Student: The target is a type II toxin-antitoxin HicA family toxin from Hymenobacter: MSQRQKFLAQLLAARNASTLSFLTLCSLLRAMGFAERVRGSHHIYTKEGVEEIINLQPAPGGTVKPYQAKQVREILIRYQLTDHGQDDPES

The starting binder is a nanobody: QVQLVESGGGLVQAGGSLRLSCAASGITFDDSIMAWYRQDPGKQRALVARIDDGDGTYYDDSVKGRFTISRDNAKNTVHLQMNSLKPEDTAVYYCNAYDIEENRYYWGQGTQVTVSS

This is the structural model for those sequences.
Amino acid sequence: MSQRQKFLAQLLAARNASTLSFLTLCSLLRAMGFAERVRGSHHIYTKEGVEEIINLQPAPGGTVKPYQAKQVREILIRYQLTDHGQDDPES
Amino acid sequence: QVQLVESGGGLVQAGGSLRLSCAASGITFDDSIMAWYRQDPGKQRALVARIDDGDGTYYDDSVKGRFTISRDNAKNTVHLQMNSLKPEDTAVYYCNAYDIEENRYYWGQGTQVTVSS
Repeated sequence: MSQRQKFLAQLLAARNASTLSFLTLCSLLRAMGFAERVRGSHHIYTKEGVEEIINLQPAPGGTVKPYQAKQVREILIRYQLTDHGQDDPES
Repeated sequence: QVQLVESGGGLVQAGGSLRLSCAASGITFDDSIMAWYRQDPGKQRALVARIDDGDGTYYDDSVKGRFTISRDNAKNTVHLQMNSLKPEDTAVYYCNAYDIEENRYYWGQGTQVTVSS
């Protein structure tokens, strides 16, 4: 229903990760309670309870690299974060 | 070439303390995320504590309030202060560095921590 829910559904189903907006993915991760740090072109995401570090860089055109979409998808599923940011009070 | 060298492990009585240290070389330490992992026989390594390239820290629930991770960027070292040790804390502890620019993880050789009852 929401734009974030629609993006999350596309991410989880992604056969065409190159059509996903990089900045929208960053916004989704913040809404899910990930802390963001930016170092050069790297956007680094960490969250209490999540062991993995998410390190994103935009593809040309401001899209998501396919392997990064896969990594994020796997983390969201593993930690049951497929509900649109239930732990983020700002969303 | 990257090297991570752990020290400070050993045998300690339950309720005691140990301070693990990891000296890093061959990486851009200030831009690295540093961590301690543990490994039990037959299991995968599990994250114990992480300190990012700023002041952010993460702890596994089983060690919160007992363990403290810290870093000294001037000496390129990361430490794990382990207090109120329990027999369940017995494991091989590994220093880990994540190089943000290279998107690459590096590992130490491990140091044994043994907590006797």

How does it sit?

Tutor: The structures and binding effects here, however plausible, are only predictions, not measurements. Numbering runs sequentially along each chain, without an antibody scheme.

The binder covers a set of target strands and an adjoining loop. Its Asp52 forms a salt bridge with target Arg37, and its Asp53 with Arg37 and Arg39. Binder Ile33, Arg50 and Tyr98 gather around target Ile53. In CDR3, Tyr98 and the backbone of Ile100 hydrogen-bond to target Asn55, while Ile100 lies against Arg39, His42 and Ile44. Along the target's loop, binder Tyr58 meets Glu48 and Gly49, Leu47 meets Glu51, and Lys64 pairs with Glu48.

Student: The first step is p.Tyr98Val + p.Tyr105Lys. Binder Tyr98 contacts target Ile53 and Asn55, while Tyr105 grazes Ile53. Would the binder be predicted to bind better or worse?

Tutor: Worse, apparently, and no reliable pose emerges. Valine lacks tyrosine's reach and hydroxyl, which could matter, but the two mutations cannot be separated here.

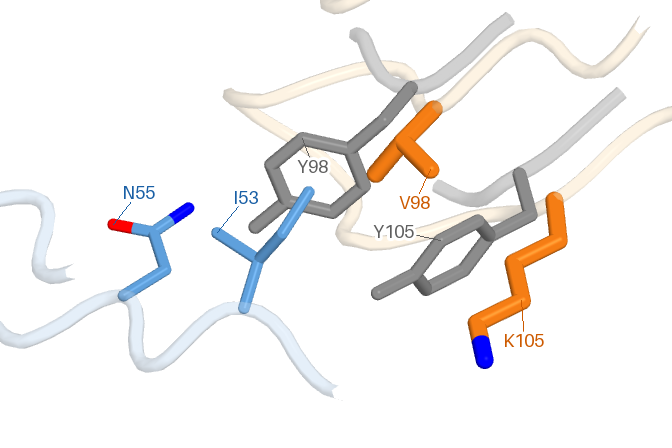
The p.Tyr98Val + p.Tyr105Lys sites near target Ile53 and Asn55, with old side chains gray, new ones orange and target residues blue. Throughout, dashed lines are the polar contacts of just the one model drawn; some don't hold up in repeat predictions, and the text doesn't count them.

Student: Next, p.Asp52Thr replaces a CDR2 residue that lies against target Arg37 and pairs with its charge. How should it rank against the incumbent, our best design so far?

Tutor: Above it in predicted binding, so it becomes the incumbent. Thr52 only brushes target Thr46, but binder Tyr58 trades Gly49 for contacts with Thr46 and Lys47, including a hydrogen bond to Thr46. That seating may outweigh losing both the salt bridge and binder Arg50's bond to the Val50 backbone.

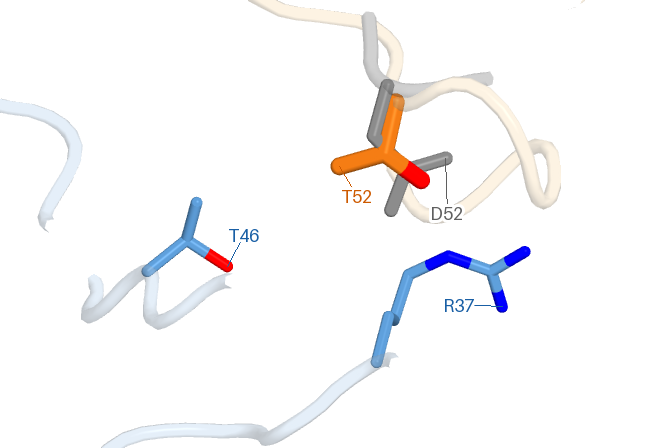
The p.Asp52Thr site with target Arg37 and Thr46.

Student: In p.Arg50His + p.Gly54Tyr, binder Arg50 hydrogen-bonds to the target's Glu51 backbone and rests on Ile53, while Gly54 skims Arg37. Is this bad news for binding?

Tutor: Yes, predicted binding suffers badly, with no dependable pose. Histidine may fall short of that backbone, or tyrosine may crowd the CDR2 turn; either could be responsible.

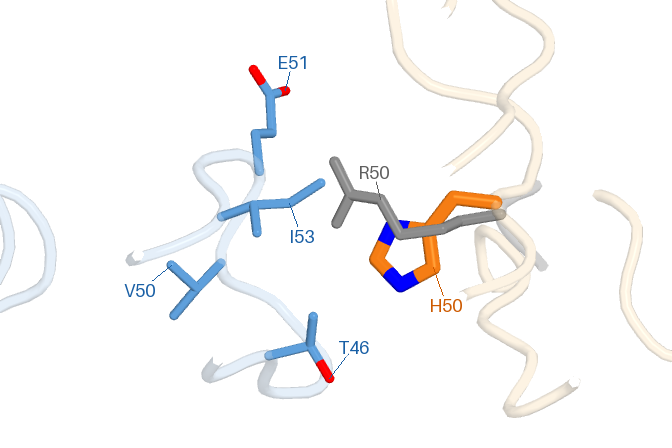
The p.Arg50His site with target Thr46, Val50, Glu51 and Ile53.

Student: Consider p.Asp30Asn + p.Tyr105Arg. Binder Asp30 grazes target Arg39; in this incumbent, Tyr105 rests on Ile53 and hydrogen-bonds to its backbone. Does the pair raise, lower or preserve predicted binding?

Tutor: It lowers it. Asn30 still grazes Arg39, Arg105 only brushes Ile53, and binder Tyr58 loses Thr46 and Lys47. Both mutations make the binder more positive, which may be unwelcome near the target's arginines, but neither is tested alone.

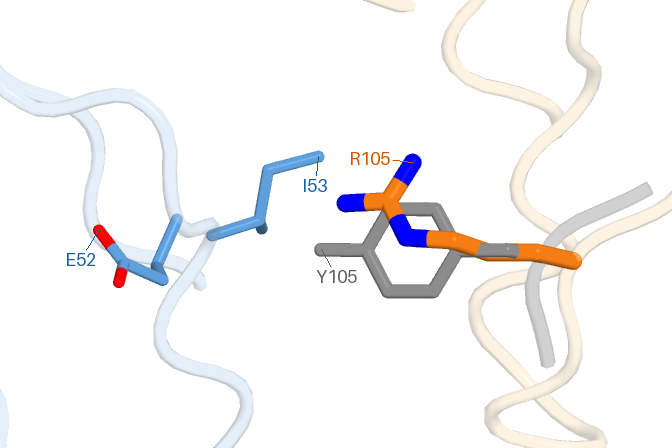
The p.Tyr105Arg site with target Glu52 and Ile53.

Student: Should p.Arg50Tyr go into an affinity-maturation round? It replaces the arginine contacting target Glu51 and Ile53.

Tutor: No; it is predicted to undermine binding severely, and no convincing pose forms. A rigid ring probably cannot follow arginine's path past Ile53 to the backbone.

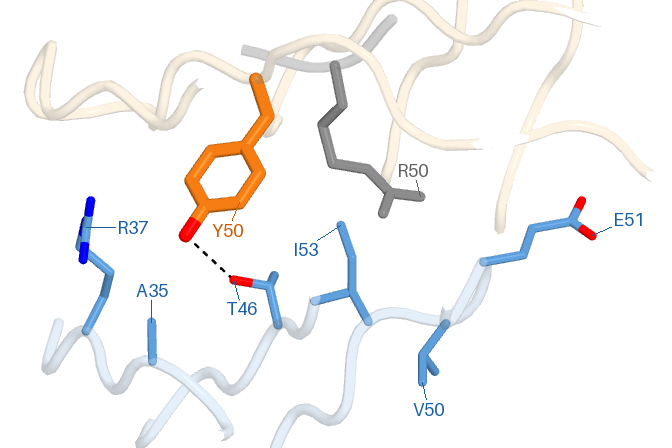
The p.Arg50Tyr site with target Ala35, Arg37, Thr46, Val50, Glu51 and Ile53.

Student: With those same Glu51 and Ile53 contacts at stake, would binding be better or worse after p.Arg50Lys?

Tutor: Neither, it is predicted to be similar, so Arg50 stays. Lysine keeps both contacts, and binder Tyr98 adds packing against target Asn55. Position 50 seems to need a long, flexible chain with a positive, hydrogen-donating tip, which neither ring matches.

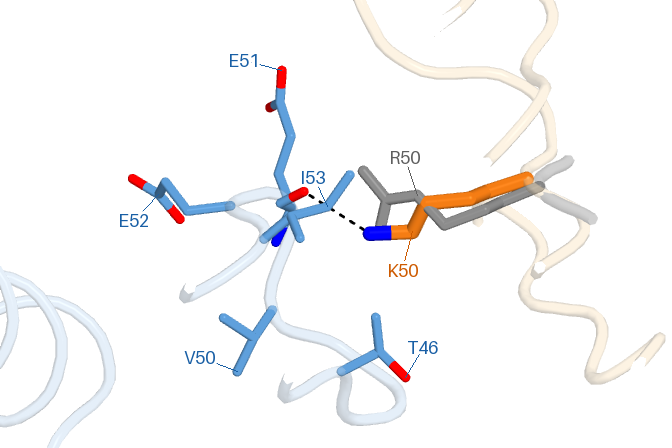
The p.Arg50Lys site with target Thr46, Val50, Glu51, Glu52 and Ile53.

Student: Binder Gly54 makes just a glancing contact with target Arg37. How should p.Gly54Leu rank against the incumbent?

Tutor: Far below it in predicted binding, without a trustworthy pose. So slight a contact doesn't explain this. The turn may need glycine's backbone freedom or lack room for bulk, which would also fit the earlier variant containing Tyr54.

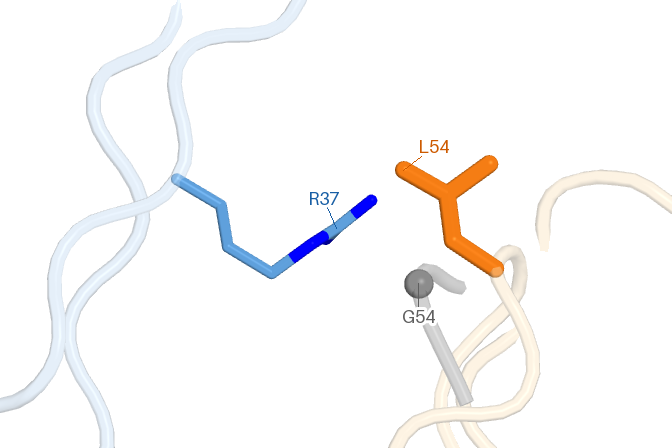
The p.Gly54Leu site with target Arg37.

Student: Binder Tyr98 leans on target Ile53 and hydrogen-bonds to Asn55. Is p.Tyr98Gln bad news?

Tutor: Yes, computed binding drops sharply, and the pose becomes uncertain. Glutamine can form hydrogen bonds, so polarity alone seems insufficient; the ring's length and broad surface probably matter.

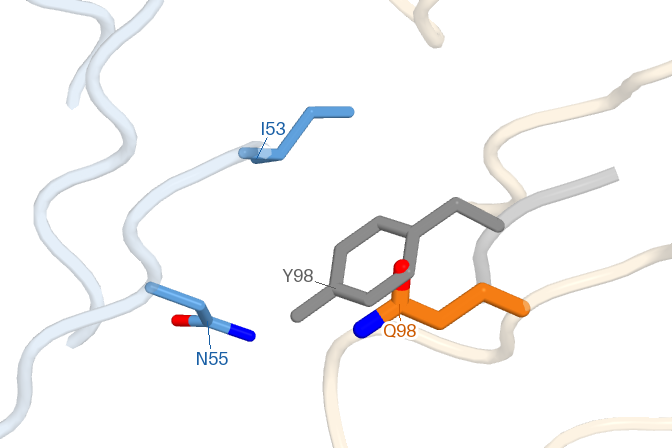
The p.Tyr98Gln site with target Ile53 and Asn55.

Student: Consider p.Asp53Ser. Binder Asp53 forms salt bridges with target Arg37 and Arg39, and lies against the latter. What happens to predicted binding?

Tutor: It falls. Serine hydrogen-bonds to Arg39 but offers no charge, and binder Tyr58 slips off Thr46 and Lys47. A carboxylate between the arginines probably steadies the whole of CDR2.

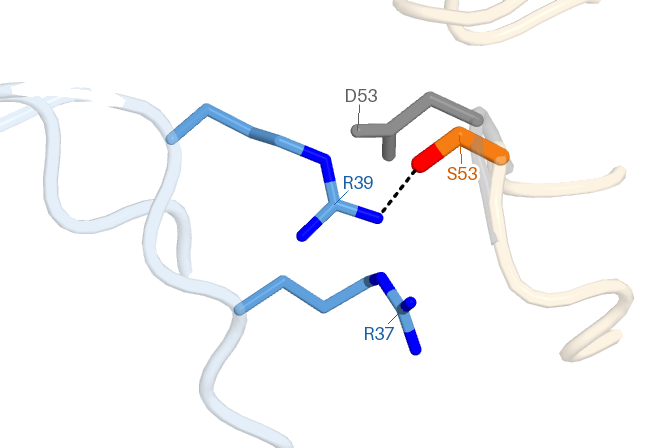
The p.Asp53Ser site with target Arg37 and Arg39.

Student: In CDR1, Ile33 sits against target Ile53. Should p.Ile33Asp go into the maturation round?

Tutor: Yes; it is predicted to boost binding greatly, and joins Thr52 in the incumbent. Asp33 still touches Ile53 and adds a salt bridge to target Arg37, against which binder Thr52 now settles. A salt bridge from binder Asp31 to target Arg39 disappears. The likely lesson is that a position touching a hydrophobic residue can gain more by answering a nearby charge.

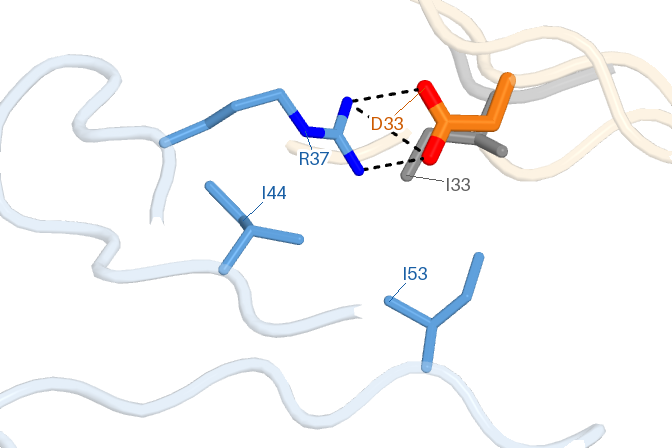
The p.Ile33Asp site with target Arg37, Ile44 and Ile53.

Student: Binder Glu102, in CDR3, has no lasting contact with the target. Would binding be better or worse after p.Glu102Ala?

Tutor: Neither, the prediction is about the same, and Glu102 stays. Alanine makes no lasting contact either, so this charge appears dispensable.

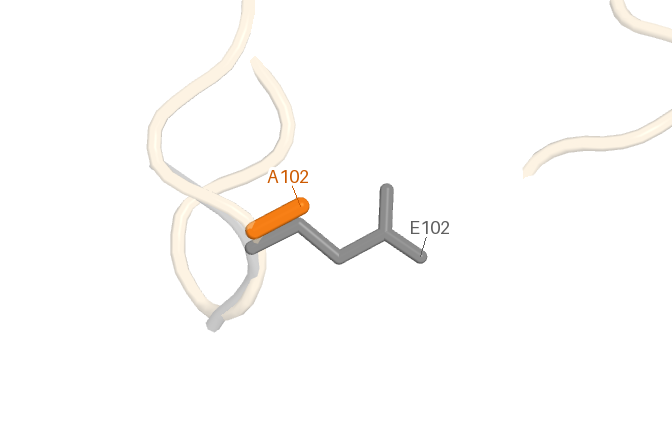
The p.Glu102Ala site, with no target residue close enough to draw.

Student: Now p.Asp33Trp + p.Thr52Lys. Both old residues contact target Arg37, Asp33 through a salt bridge, and Asp33 also touches Ile53. Where should this rank?

Tutor: Far below the incumbent in predicted binding. Trp33 spreads over target Arg37, Ile44, Thr46 and Ile53, but the salt bridge is gone, Lys52 puts positive charge against Arg37, and binder Tyr58 loses Thr46 and Lys47. Extra packing apparently cannot offset the poorer charge match, though the blame can't be divided.

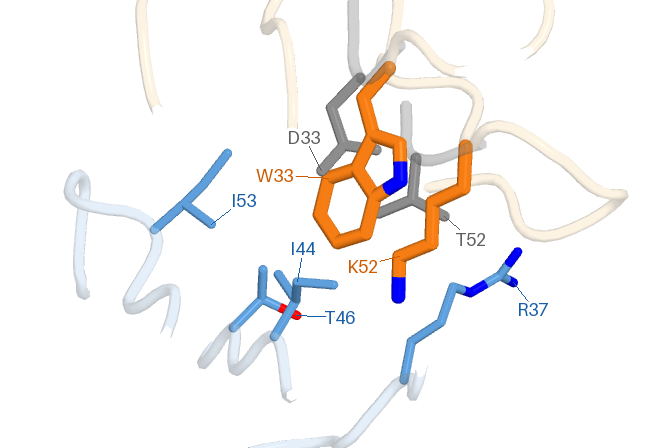
The p.Asp33Trp + p.Thr52Lys sites with target Arg37, Ile44, Thr46 and Ile53.

Student: Is p.Tyr98Thr bad news, given tyrosine's contacts with target Ile53 and Asn55?

Tutor: Yes, predicted binding suffers heavily, and no credible pose remains. Threonine keeps a hydroxyl, but on a much shorter side chain. As with valine and glutamine, it probably cannot span Ile53 and Asn55.

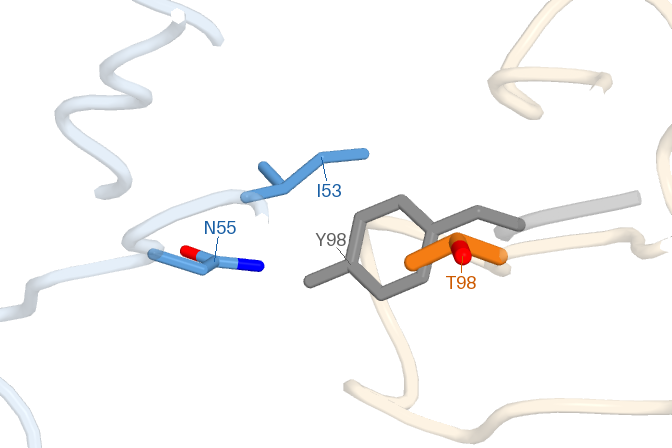
The p.Tyr98Thr site with target Ile53 and Asn55.

Student: Consider p.Asp31Glu + p.Tyr105His. Binder Asp31 now has no persistent target contact, and Tyr105 only skims Ile53. Does this raise, lower or preserve predicted binding?

Tutor: It raises it, and both mutations enter the incumbent. Neither new residue holds a steady contact with the target, so the contacts don't explain the gain, and neither mutation can be credited alone.

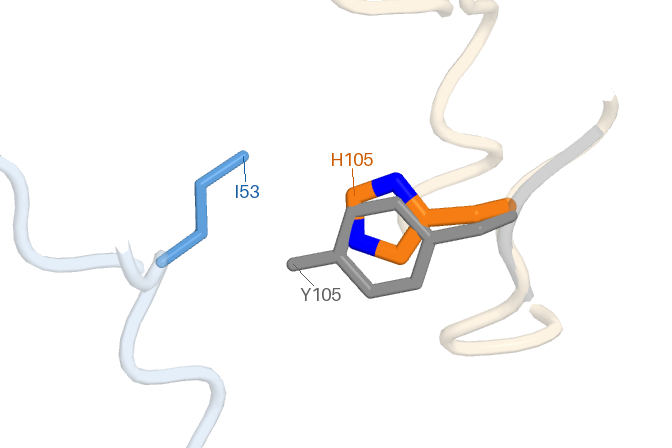
The p.Tyr105His site with target Ile53.

Student: Binder Glu101 hydrogen-bonds to target His42. Should p.Glu101Ser go into the maturation round?

Tutor: It is optional; predicted binding seems unaffected, and the incumbent keeps Glu101. Serine bonds to His42 through its backbone, which may be why the side chain matters little.

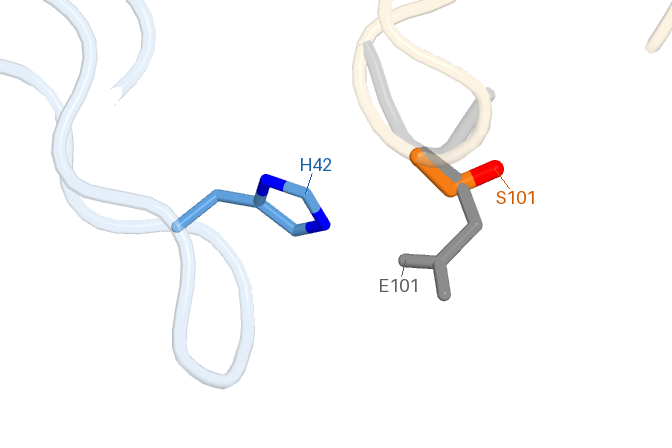
The p.Glu101Ser site with target His42.

Student: Binder Asp33 pairs with target Arg37 and touches Ile53, while Asp53 pairs with Arg37 and Arg39. Would binding be better or worse after p.Asp33Tyr + p.Asp53Glu?

Tutor: Far worse, by prediction. Tyr33 lies on target Ile44 and Ile53 without a salt bridge, Glu53 pairs only with Arg37, and binder Tyr58 again loses Thr46 and Lys47. Short acids seem to fit these arginines, although this step isolates neither mutation.

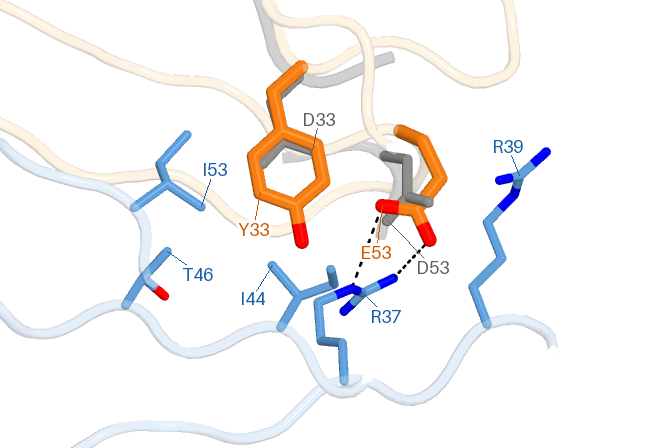
The p.Asp33Tyr + p.Asp53Glu sites with target Arg37, Arg39, Ile44, Thr46 and Ile53.

Student: Binder Gly56 makes no regular contact with the target. How should p.Gly56Thr rank?

Tutor: Level with the incumbent in predicted binding, so it isn't carried forward. Threonine also stays clear of the target. This spot evidently has room for a modest side chain.

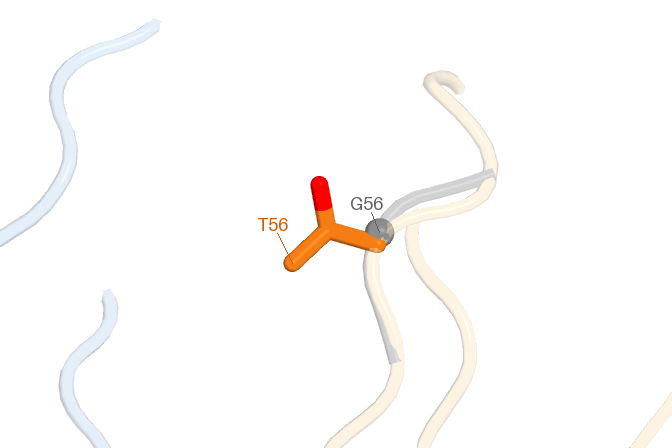
The p.Gly56Thr site, with no target residue within drawing range.

Student: Binder Asp55 also lacks a steady target partner. Is p.Asp55Gly bad news?

Tutor: No, the prediction is neutral, and Asp55 stays. Glycine finds no partner either. As at position 102, an unpaired acid seems to contribute little.

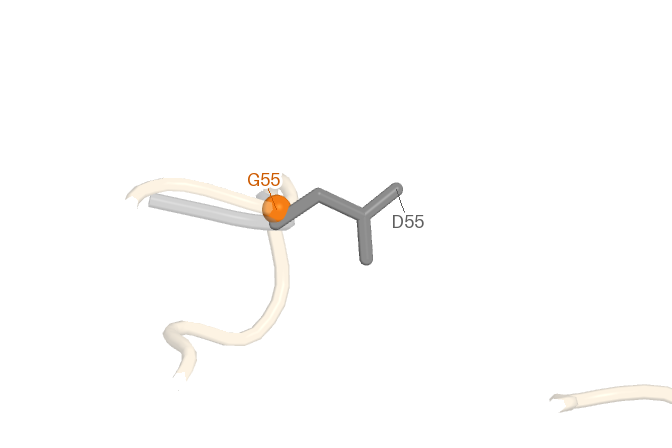
The p.Asp55Gly site, with no target residue near enough to show.

Student: Which design comes out best overall?

Tutor: The one carrying p.Asp31Glu + p.Ile33Asp + p.Asp52Thr + p.Tyr105His: QVQLVESGGGLVQAGGSLRLSCAASGITFDESDMAWYRQDPGKQRALVARITDGDGTYYDDSVKGRFTISRDNAKNTVHLQMNSLKPEDTAVYYCNAYDIEENRHYWGQGTQVTVSS

It is predicted to bind far better than the starting design, with a confidently modelled interface.

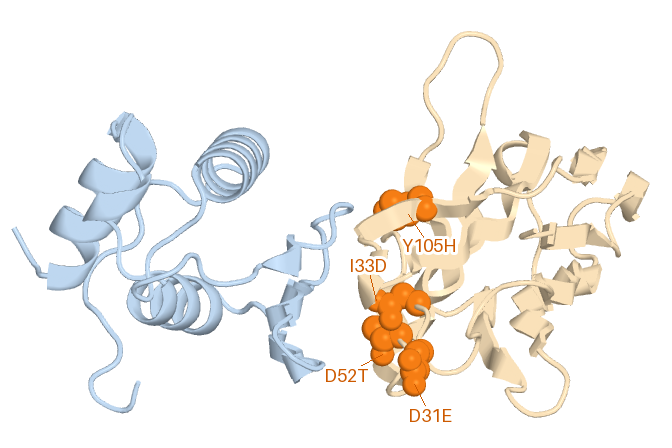
The whole final complex, with the target pale blue, the binder pale orange and side chains differing from the start as orange spheres.

Student: So what does this target want from a binder?

Tutor: The predictions favor short acids facing its arginines: binder Asp33 for Arg37, and Asp53 for both Arg37 and Arg39, with a small, neutral Thr52 alongside. Around target Ile53, they favor arginine or lysine at binder position 50, reaching the Glu51 backbone, and tyrosine at 98, reaching Asn55. Glycine is preferred at 54.

Binder Tyr58 against target Thr46 and Lys47 accompanies the stronger predicted binding, and Ile100 covers Arg39, His42 and Ile44, but neither is mutated, so their importance is inferred. Binder positions 55, 56, 101 and 102 tolerate the substitutions tried, while Glu31 and His105 are supported only as a pair.

The predictions argue against rings at 50, bulk at 54, smaller residues at 98 and losing the charge at 53. On evidence from paired mutations only, they also discourage aromatics at 33 and positive charge at 52 or 105.